Target, histone deacetylase 6 (the sequence may be one domain of the protein): MAKCDHSEAVQPVPESGVNVSASCEDCGNMDENWVCLHCYKTLCGRFAKEHMLQHSSAAGHQVVLSAADLSTWCYGCDSYVDNDKTQAAKDSAHASKFGN

Starting binder, a nanobody: QVQLVESGGGLVQAGGSLRLSCAASGSIFKITFMGWYRQAPGKQRELVAVIEGMERTFYADSVEGRSTISSDNAKNTVYLQLSSLKPEDTAVYYCNAIARLLSNPLRVRNYWGQGTQVTVSS

A model of the two together, with the target as the first chain:
């Protein structure tokens, strides 16, 4: 599996934690949302209105977490990634989803 | 498109047991979460049990020690064994799956079954 250099830009989870139930900040869509692991905005995915992709292109933030299944995608690598840089965000999102 | 087929609900006396099953079918690339929620009349839907990655299990406190979730990965099927049932377990039990679709693995969707009634008589 190729190393993902973009994961180095992942920022610490905010004190409020990851909220997997948040709606898209740009359009209010409740489904198929992602969380940016650089700025922690919640924005919808490609099969809604693509606000996360637009954000990635505009801001250069590459690594995002699915609010649905907690997987992490890197736009720069065009692939799912799984490494130590994304684990804290996944743990926070898991607690939001399941309460633990 | 994904379909969930639930079975195993019904009427049971307090202290009894039931086994629920749920099979997922359709154009599935991968199931990442599968399990059950329940909703009693006038209450919010709540988690009962879920399997993450068909390996790691999580249970709500209200059913811990009285339920077991298990899976048959070859059939995309999960089972919920409920035991020592109480009247407060009466609810509609909904199967839930979160799956990536064959058409595009970036499309990660929640799917719900129609629900199966569990009624526990005193």
């Amino acid at each position: 599996m190729a190393k993902c250099d973009h994961s180095e830009a992942v920022q610490p989870v905010p004190e409020s934690g990851v909220n997997v139930s948040a709606s898209c900040e740009d359009c209010g869509n409740m489904d198929e949302n992602w969380v940016c692991l650089h700025c922690y905005k919640t924005l919808c995915g490609r099969f809604a209105k693509e606000h996360m992709l637009q954000h990635s292109s505009a801001a250069g933030h590459q690594v995002v977490l699915s609010a649905a299944d907690l997987s992490t995608w890197c736009y720069g690598c065009d692939s799912y990634v799984d490494n130590d840089k994304t684990q804290a965000a996944k743990d926070s999102a898991h607690a939001s989803k399941f309460g633990n | 498109q994904v379909q969930l087929v639930e079975s195993g609900g019904g009427l049971v006396q307090a202290g009894g047991s039931l086994r629920l099953s749920c099979a997922a079918s359709g154009s599935i690339f991968k199931i990442t979460f599968m399990g059950w929620y329940r909703q009693a009349p006038g209450k919010q839907r709540e988690l009962v049990a879920v399997i993450e990655g068909m390996e790691r299990t999580f249970y709500a406190d209200s059913v811990e020690g009285r339920s077991t979730i298990s899976s048959d990965n070859a059939k995309n099927t999960v089972y919920l064994q409920l035991s020592s049932l109480k009247p407060e377990d009466t609810a509609v039990y909904y199967c839930n799956a979160i799956a990536r679709l064959l058409s595009n693995p970036l499309r990660v969707r929640n799917y719900w079954g129609q629900g199966t009634q569990v009624t526990v008589s005193s």

Residues are numbered sequentially along each chain, without an antibody numbering scheme. All structures and binding effects here are predictions, and nothing has been measured.

The starting binder covers a site made of loops, strands and a helical patch. Its CDR3 lies across the target's loop residues Glu32, Phe47, Ala68 and Asp69 and strand residues Trp34, Ser71, Trp73 and Tyr80. CDR1 also meets Asp69, and together with CDR2 reaches the helical patch of His94, Lys97 and Phe98.

## Candidate 1: I98L

The binder's Ile98, in CDR3, packs against the target's Ala68 and Asp69. Taken on its own, I98L is predicted to disfavor binding. The variant has no reliable pose to inspect. Leucine matches isoleucine in size but branches farther from the backbone, so shape probably matters here. The starting design remains the current lead.

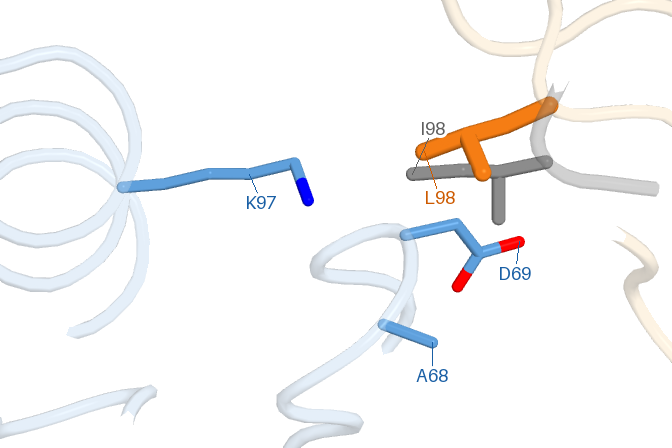
I98L near Ala68, Asp69 and Lys97, with the old side chain in gray, the new one in orange and target residues in blue. Each close-up shows one of several predicted models, with close polar atoms joined by dashes; the text follows the consensus of the predictions, so the two can differ.

## Candidate 2: F58S

In CDR2, Phe58 rests against the target's His94 and Asn100. Following F58S, the complex shows essentially unchanged predicted binding. Ser58 hydrogen bonds to Asn100, and the binder's Arg56 takes up packing on His94, which may compensate for the missing ring. In CDR3, a backbone hydrogen bond to the target's Tyr80 passes from Pro105 to Leu106, which loses contact with the target's Trp34. The mutation is not kept.

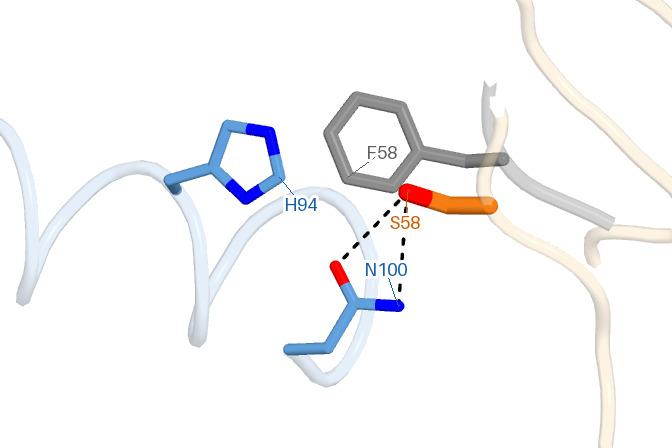
F58S with target residues His94 and Asn100.

## Candidate 3: V108H

Val108 in CDR3 sits against the target's Ala68 and Asp69. Predicted binding by the V108H variant trails that of the current lead. Its placement on the target is uncertain, but a larger, more polar ring plausibly fits badly in a space suited to valine. Val108 stays.

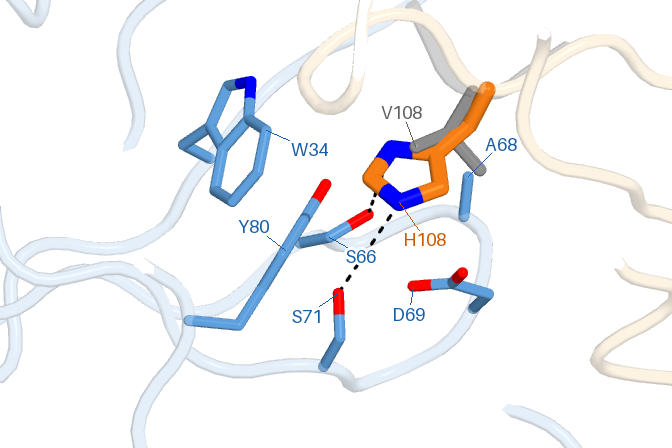
V108H among target residues Trp34, Ser66, Ala68, Asp69, Ser71 and Tyr80.

## Candidate 4: R100W

The binder's Arg100, in CDR3, forms a salt bridge with the target's Asp69, hydrogen bonds to Ser71 and packs against Tyr80. Introducing R100W decreases the predicted affinity, and no dependable pose emerges. Tryptophan is bulky and cannot supply the charge that pairs with Asp69, either of which could explain the loss. The current lead is unchanged.

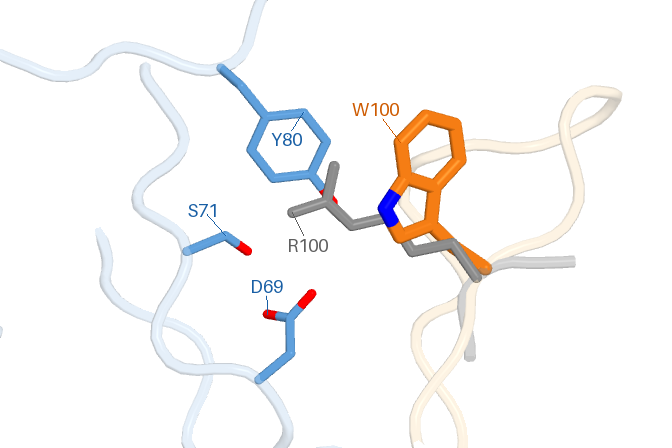
R100W with target residues Asp69, Ser71 and Tyr80.

## Candidate 5: R109K

Arg109 in CDR3 lies against the target's Glu32 and makes a salt bridge with it. The predicted verdict on R109K is neutral. Lys109 preserves both the packing and the salt bridge, so either long, positive side chain seems to serve. Arginine is retained.

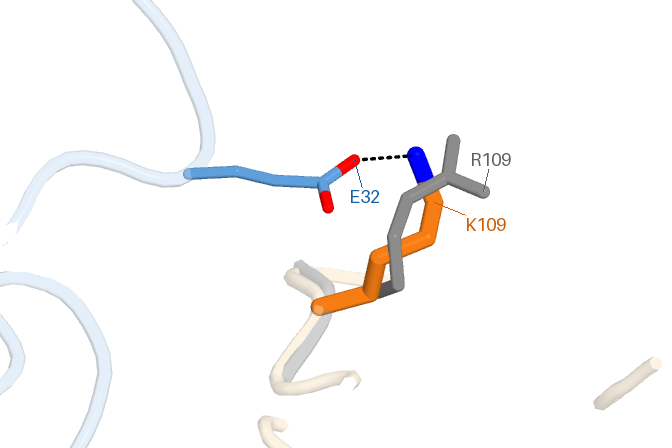
R109K beside the target's Glu32.

## Candidate 6: R100L

This mutation puts leucine in place of the binder's Arg100, the partner of the target's Asp69, Ser71 and Tyr80. On its own, R100L is predicted to weaken binding, and the modelled pose is unreliable. Leucine is much smaller than tryptophan yet also loses, which points toward the missing charge and hydrogen bonding more than toward crowding. Arg100 stays.

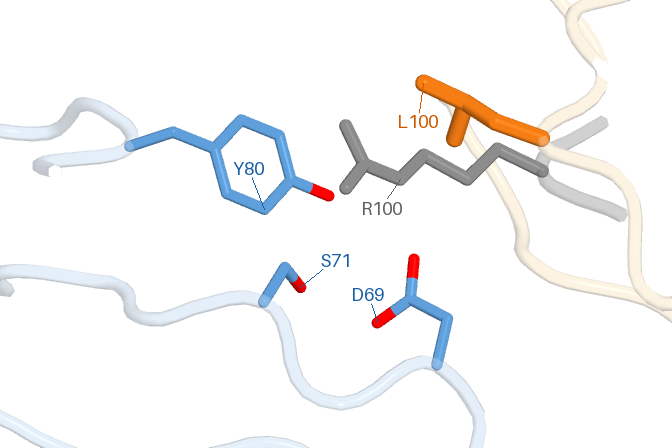
R100L with target residues Asp69, Ser71 and Tyr80.

## Candidate 7: V108R

Arginine replaces the binder's Val108, which contacts the target's Ala68 and Asp69. Following V108R, the complex shows severely impaired predicted binding, with no trustworthy pose. A positive charge near Asp69 might look attractive, but the long side chain probably lacks room, and the binder's Arg100 already pairs with that aspartate. The mutation is dropped.

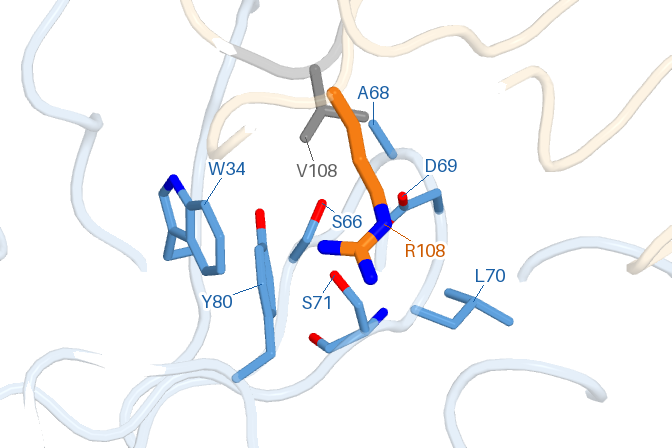
V108R laid onto the earlier design's pose, with target residues Trp34, Ser66, Ala68, Asp69, Leu70, Ser71 and Tyr80.

## Candidate 8: F33I

Phe33 in CDR1 touches the target's Asp69, Leu70, Lys97 and Phe98, spanning loop and helix. Predicted binding by the F33I variant surpasses that of the current lead. Ile33 keeps the contacts with Asp69 and Phe98 and gives up the others, so the contacts alone do not explain the gain. A more compact hydrophobic side chain may let the surfaces settle together better. This candidate becomes the current lead.

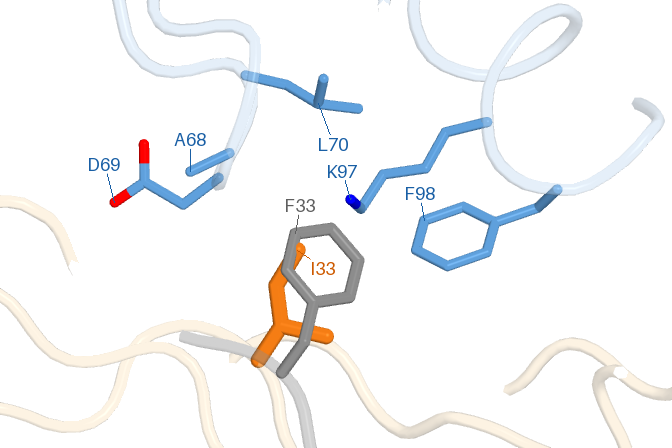
F33I with target residues Ala68, Asp69, Leu70, Lys97 and Phe98.

## Candidate 9: T32S/G53N/R100K

In the current lead, Thr32 of CDR1 hydrogen bonds to and packs against the target's Asp69, while Gly53 of CDR2 has no consistent target contact. The binder's Arg100 now shows only its salt bridge to Asp69 and its packing on Tyr80. Introducing T32S/G53N/R100K increases the predicted affinity.

Ser32 maintains threonine's contacts, and Asn53 likewise makes no lasting contact with the target. Lys100 keeps the salt bridge and packing and restores the hydrogen bond to the target's Ser71. That agrees with a preference for positive charge here, but no mutation in the set can be credited separately. All three carry forward.

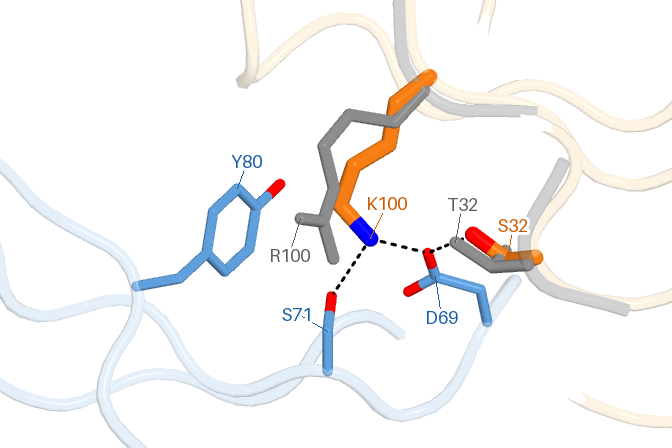
R100K and T32S with target residues Asp69, Ser71 and Tyr80.

## Candidate 10: R109K

The binder's Arg109 now packs against the target's Phe47 as well as Glu32, and still forms the salt bridge. In this background, the predicted verdict on R109K is neutral. Lys109 retains the packing but loses the salt bridge, while the binder's Phe58 gains contact with the target's Asn100. The ion pair may therefore be dispensable as long as the packing survives. The current lead stands.

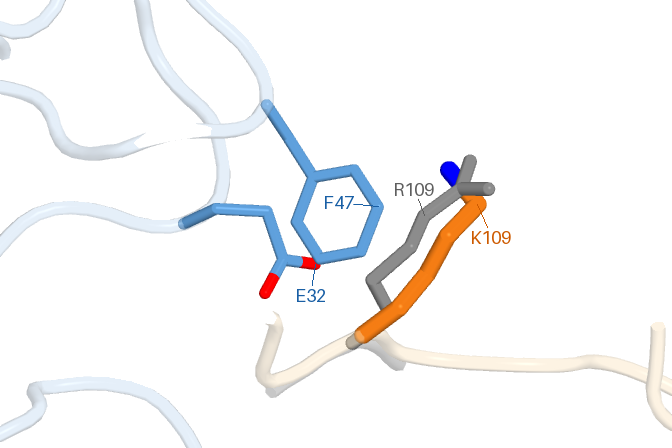
R109K with target residues Glu32 and Phe47.

## Candidate 11: V108S

In the current lead, Val108 contacts the target's Trp34 and Asp69. Taken alone, V108S is predicted to disfavor binding strongly.

Ser108 touches only Asp69, and its neighbors suffer too: the binder's Ile98, Leu106 and Arg109 lose their packing on the target's Ala68, Trp34 and Glu32, respectively. Gains elsewhere, including a salt bridge from the binder's Arg56 to the target's Asp91, evidently do not compensate. With larger and smaller polar replacements all losing, valine's compact nonpolar shape seems to seat CDR3, and it stays.

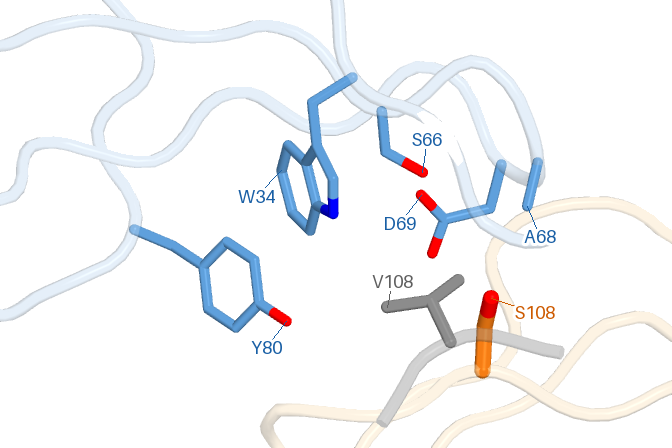
V108S among target residues Trp34, Ser66, Ala68, Asp69 and Tyr80.

## Candidate 12: N104D

Asn104 in CDR3 only grazes Arg46, a loop residue of the target. Following N104D, the complex shows improved predicted binding. Asp104 forms a salt bridge with Arg46, and the binder's Leu106 now packs against the same arginine. The binder's Asn110 also gains a backbone hydrogen bond to the target's Glu32. Adding a complementary charge with almost no change in size probably secures this stretch of CDR3. This candidate becomes the current lead.

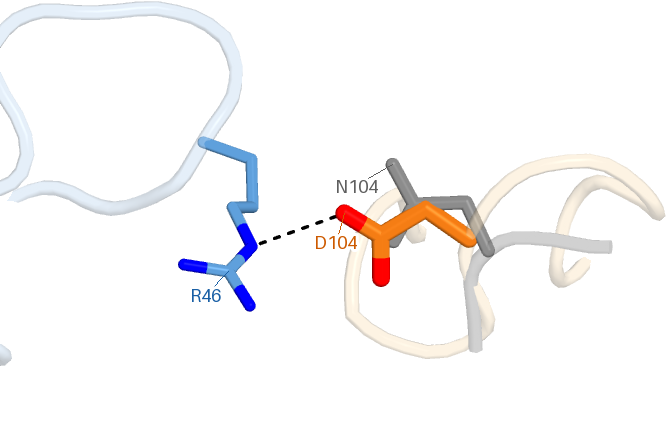
N104D beside the target's Arg46.

## Candidate 13: I98L

The binder's Ile98 still packs against the target's Ala68 and Asp69, now with the accumulated mutations around it. Predicted binding by the I98L variant falls far behind that of the current lead.

Leu98 keeps Asp69 but loses Ala68. The binder's Leu106 and Val108 both lose contact with the target's Trp34, and Arg109 stops packing on Glu32. New contacts appear from CDR1 and CDR2, including the salt bridge between the binder's Arg56 and the target's Asp91. The pattern resembles V108S, suggesting that Ile98 and Val108 jointly position CDR3. Isoleucine is retained.

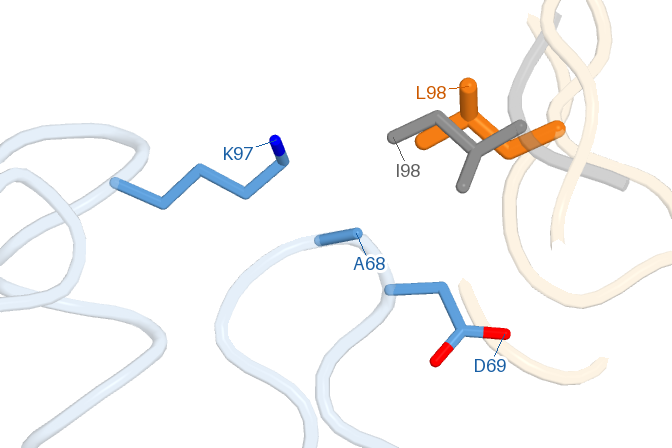
I98L with target residues Ala68, Asp69 and Lys97.

## Candidate 14: F58H

The binder's Phe58 currently lies against the target's His94, Phe98 and Asn100. Introducing F58H leaves the predicted affinity about the same. His58 still packs on Phe98 and hydrogen bonds to its backbone, but gives up the other contacts. As with serine, a polar interaction seems to offset lost packing. The mutation is not adopted.

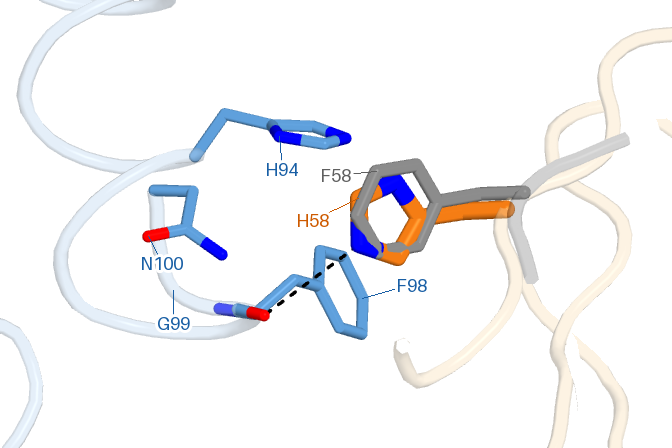
F58H with target residues His94, Phe98, Gly99 and Asn100.

## Candidate 15: R109W

Tryptophan replaces the binder's Arg109, which packs on the target's Glu32 and Phe47 and pairs with Glu32's charge. The predicted verdict on R109W is a loss. Trp109 touches only Phe47, although the binder's Pro105 gains packing on the target's Tyr80. Lysine was tolerated even without a salt bridge, so the cost probably comes from losing Glu32 altogether, or from the ring's bulk. Arg109 stays.

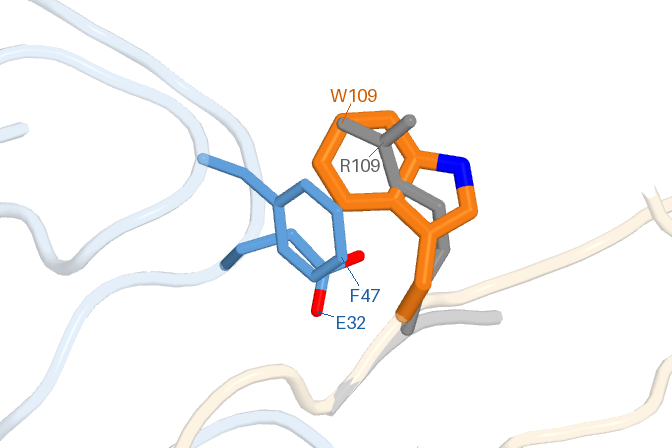
R109W with target residues Glu32 and Phe47.

## Candidate 16: I33T/F58R/I98Y

The binder's Ile33 contacts the target's Asp69 and Phe98; Phe58 contacts His94, Phe98 and Asn100; and Ile98 contacts Ala68 and Asp69. Taken together, I33T/F58R/I98Y is predicted to disfavor binding strongly, and the complex cannot be placed with confidence. Tyrosine at the shape-sensitive binder position 98 is a plausible cause, but the effects cannot be separated. None of the three is kept.

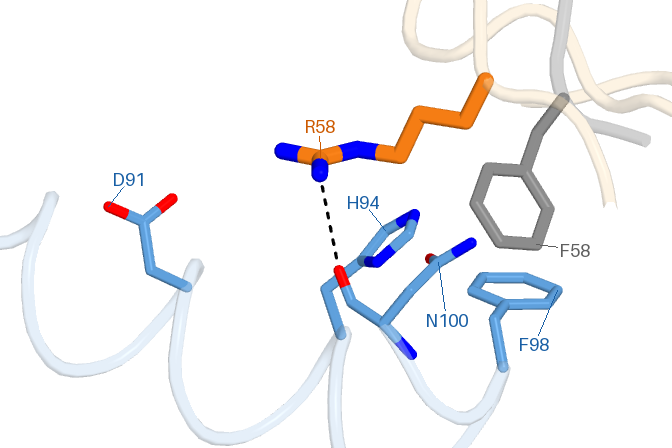
F58R with target residues Asp91, His94, Phe98 and Asn100.

## What the predictions favor

Candidate 12 is the best design overall, carrying T32S/F33I/G53N/R100K/N104D. Its modelled interface is confident, and its predicted binding is far better than that of the starting binder.

Final sequence: QVQLVESGGGLVQAGGSLRLSCAASGSIFKISIMGWYRQAPGKQRELVAVIENMERTFYADSVEGRSTISSDNAKNTVYLQLSSLKPEDTAVYYCNAIAKLLSDPLRVRNYWGQGTQVTVSS

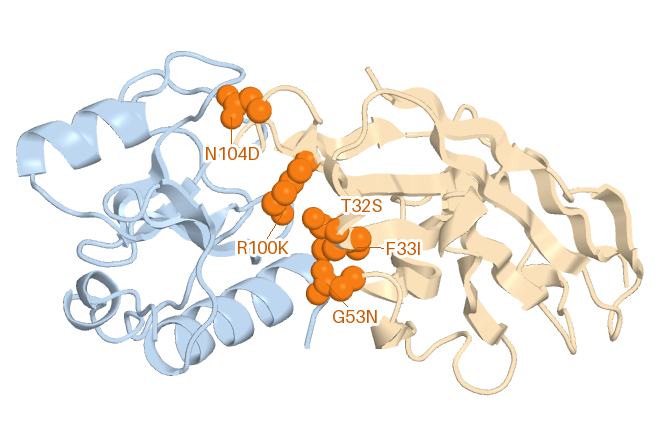
The final complex, with the target in pale blue, the binder in pale orange and side chains that differ from the start as orange spheres.

The predictions favor a binder that surrounds the target's Asp69 with well-fitted side chains: a small hydrogen-bonding residue at position 32, a positive residue at 100, and the β-branched hydrophobic Ile98 and Val108. Val108 and Leu106 also cover the target's Trp34. Toward the helix, isoleucine is preferred to phenylalanine at binder position 33, where it joins Leu47, Val50 and Phe58 against the target's Phe98.

Farther along CDR3, the predictions favor aspartate at 104 opposite the target's Arg46, and a long, positive side chain at 109 beside Glu32 and Phe47. Binder position 58 is more forgiving, accepting serine or histidine without a gain.

The changes to avoid are uncharged hydrophobic residues at binder position 100, tryptophan at 109, polar or bulky residues at 108, and even the seemingly conservative switch to leucine at 98.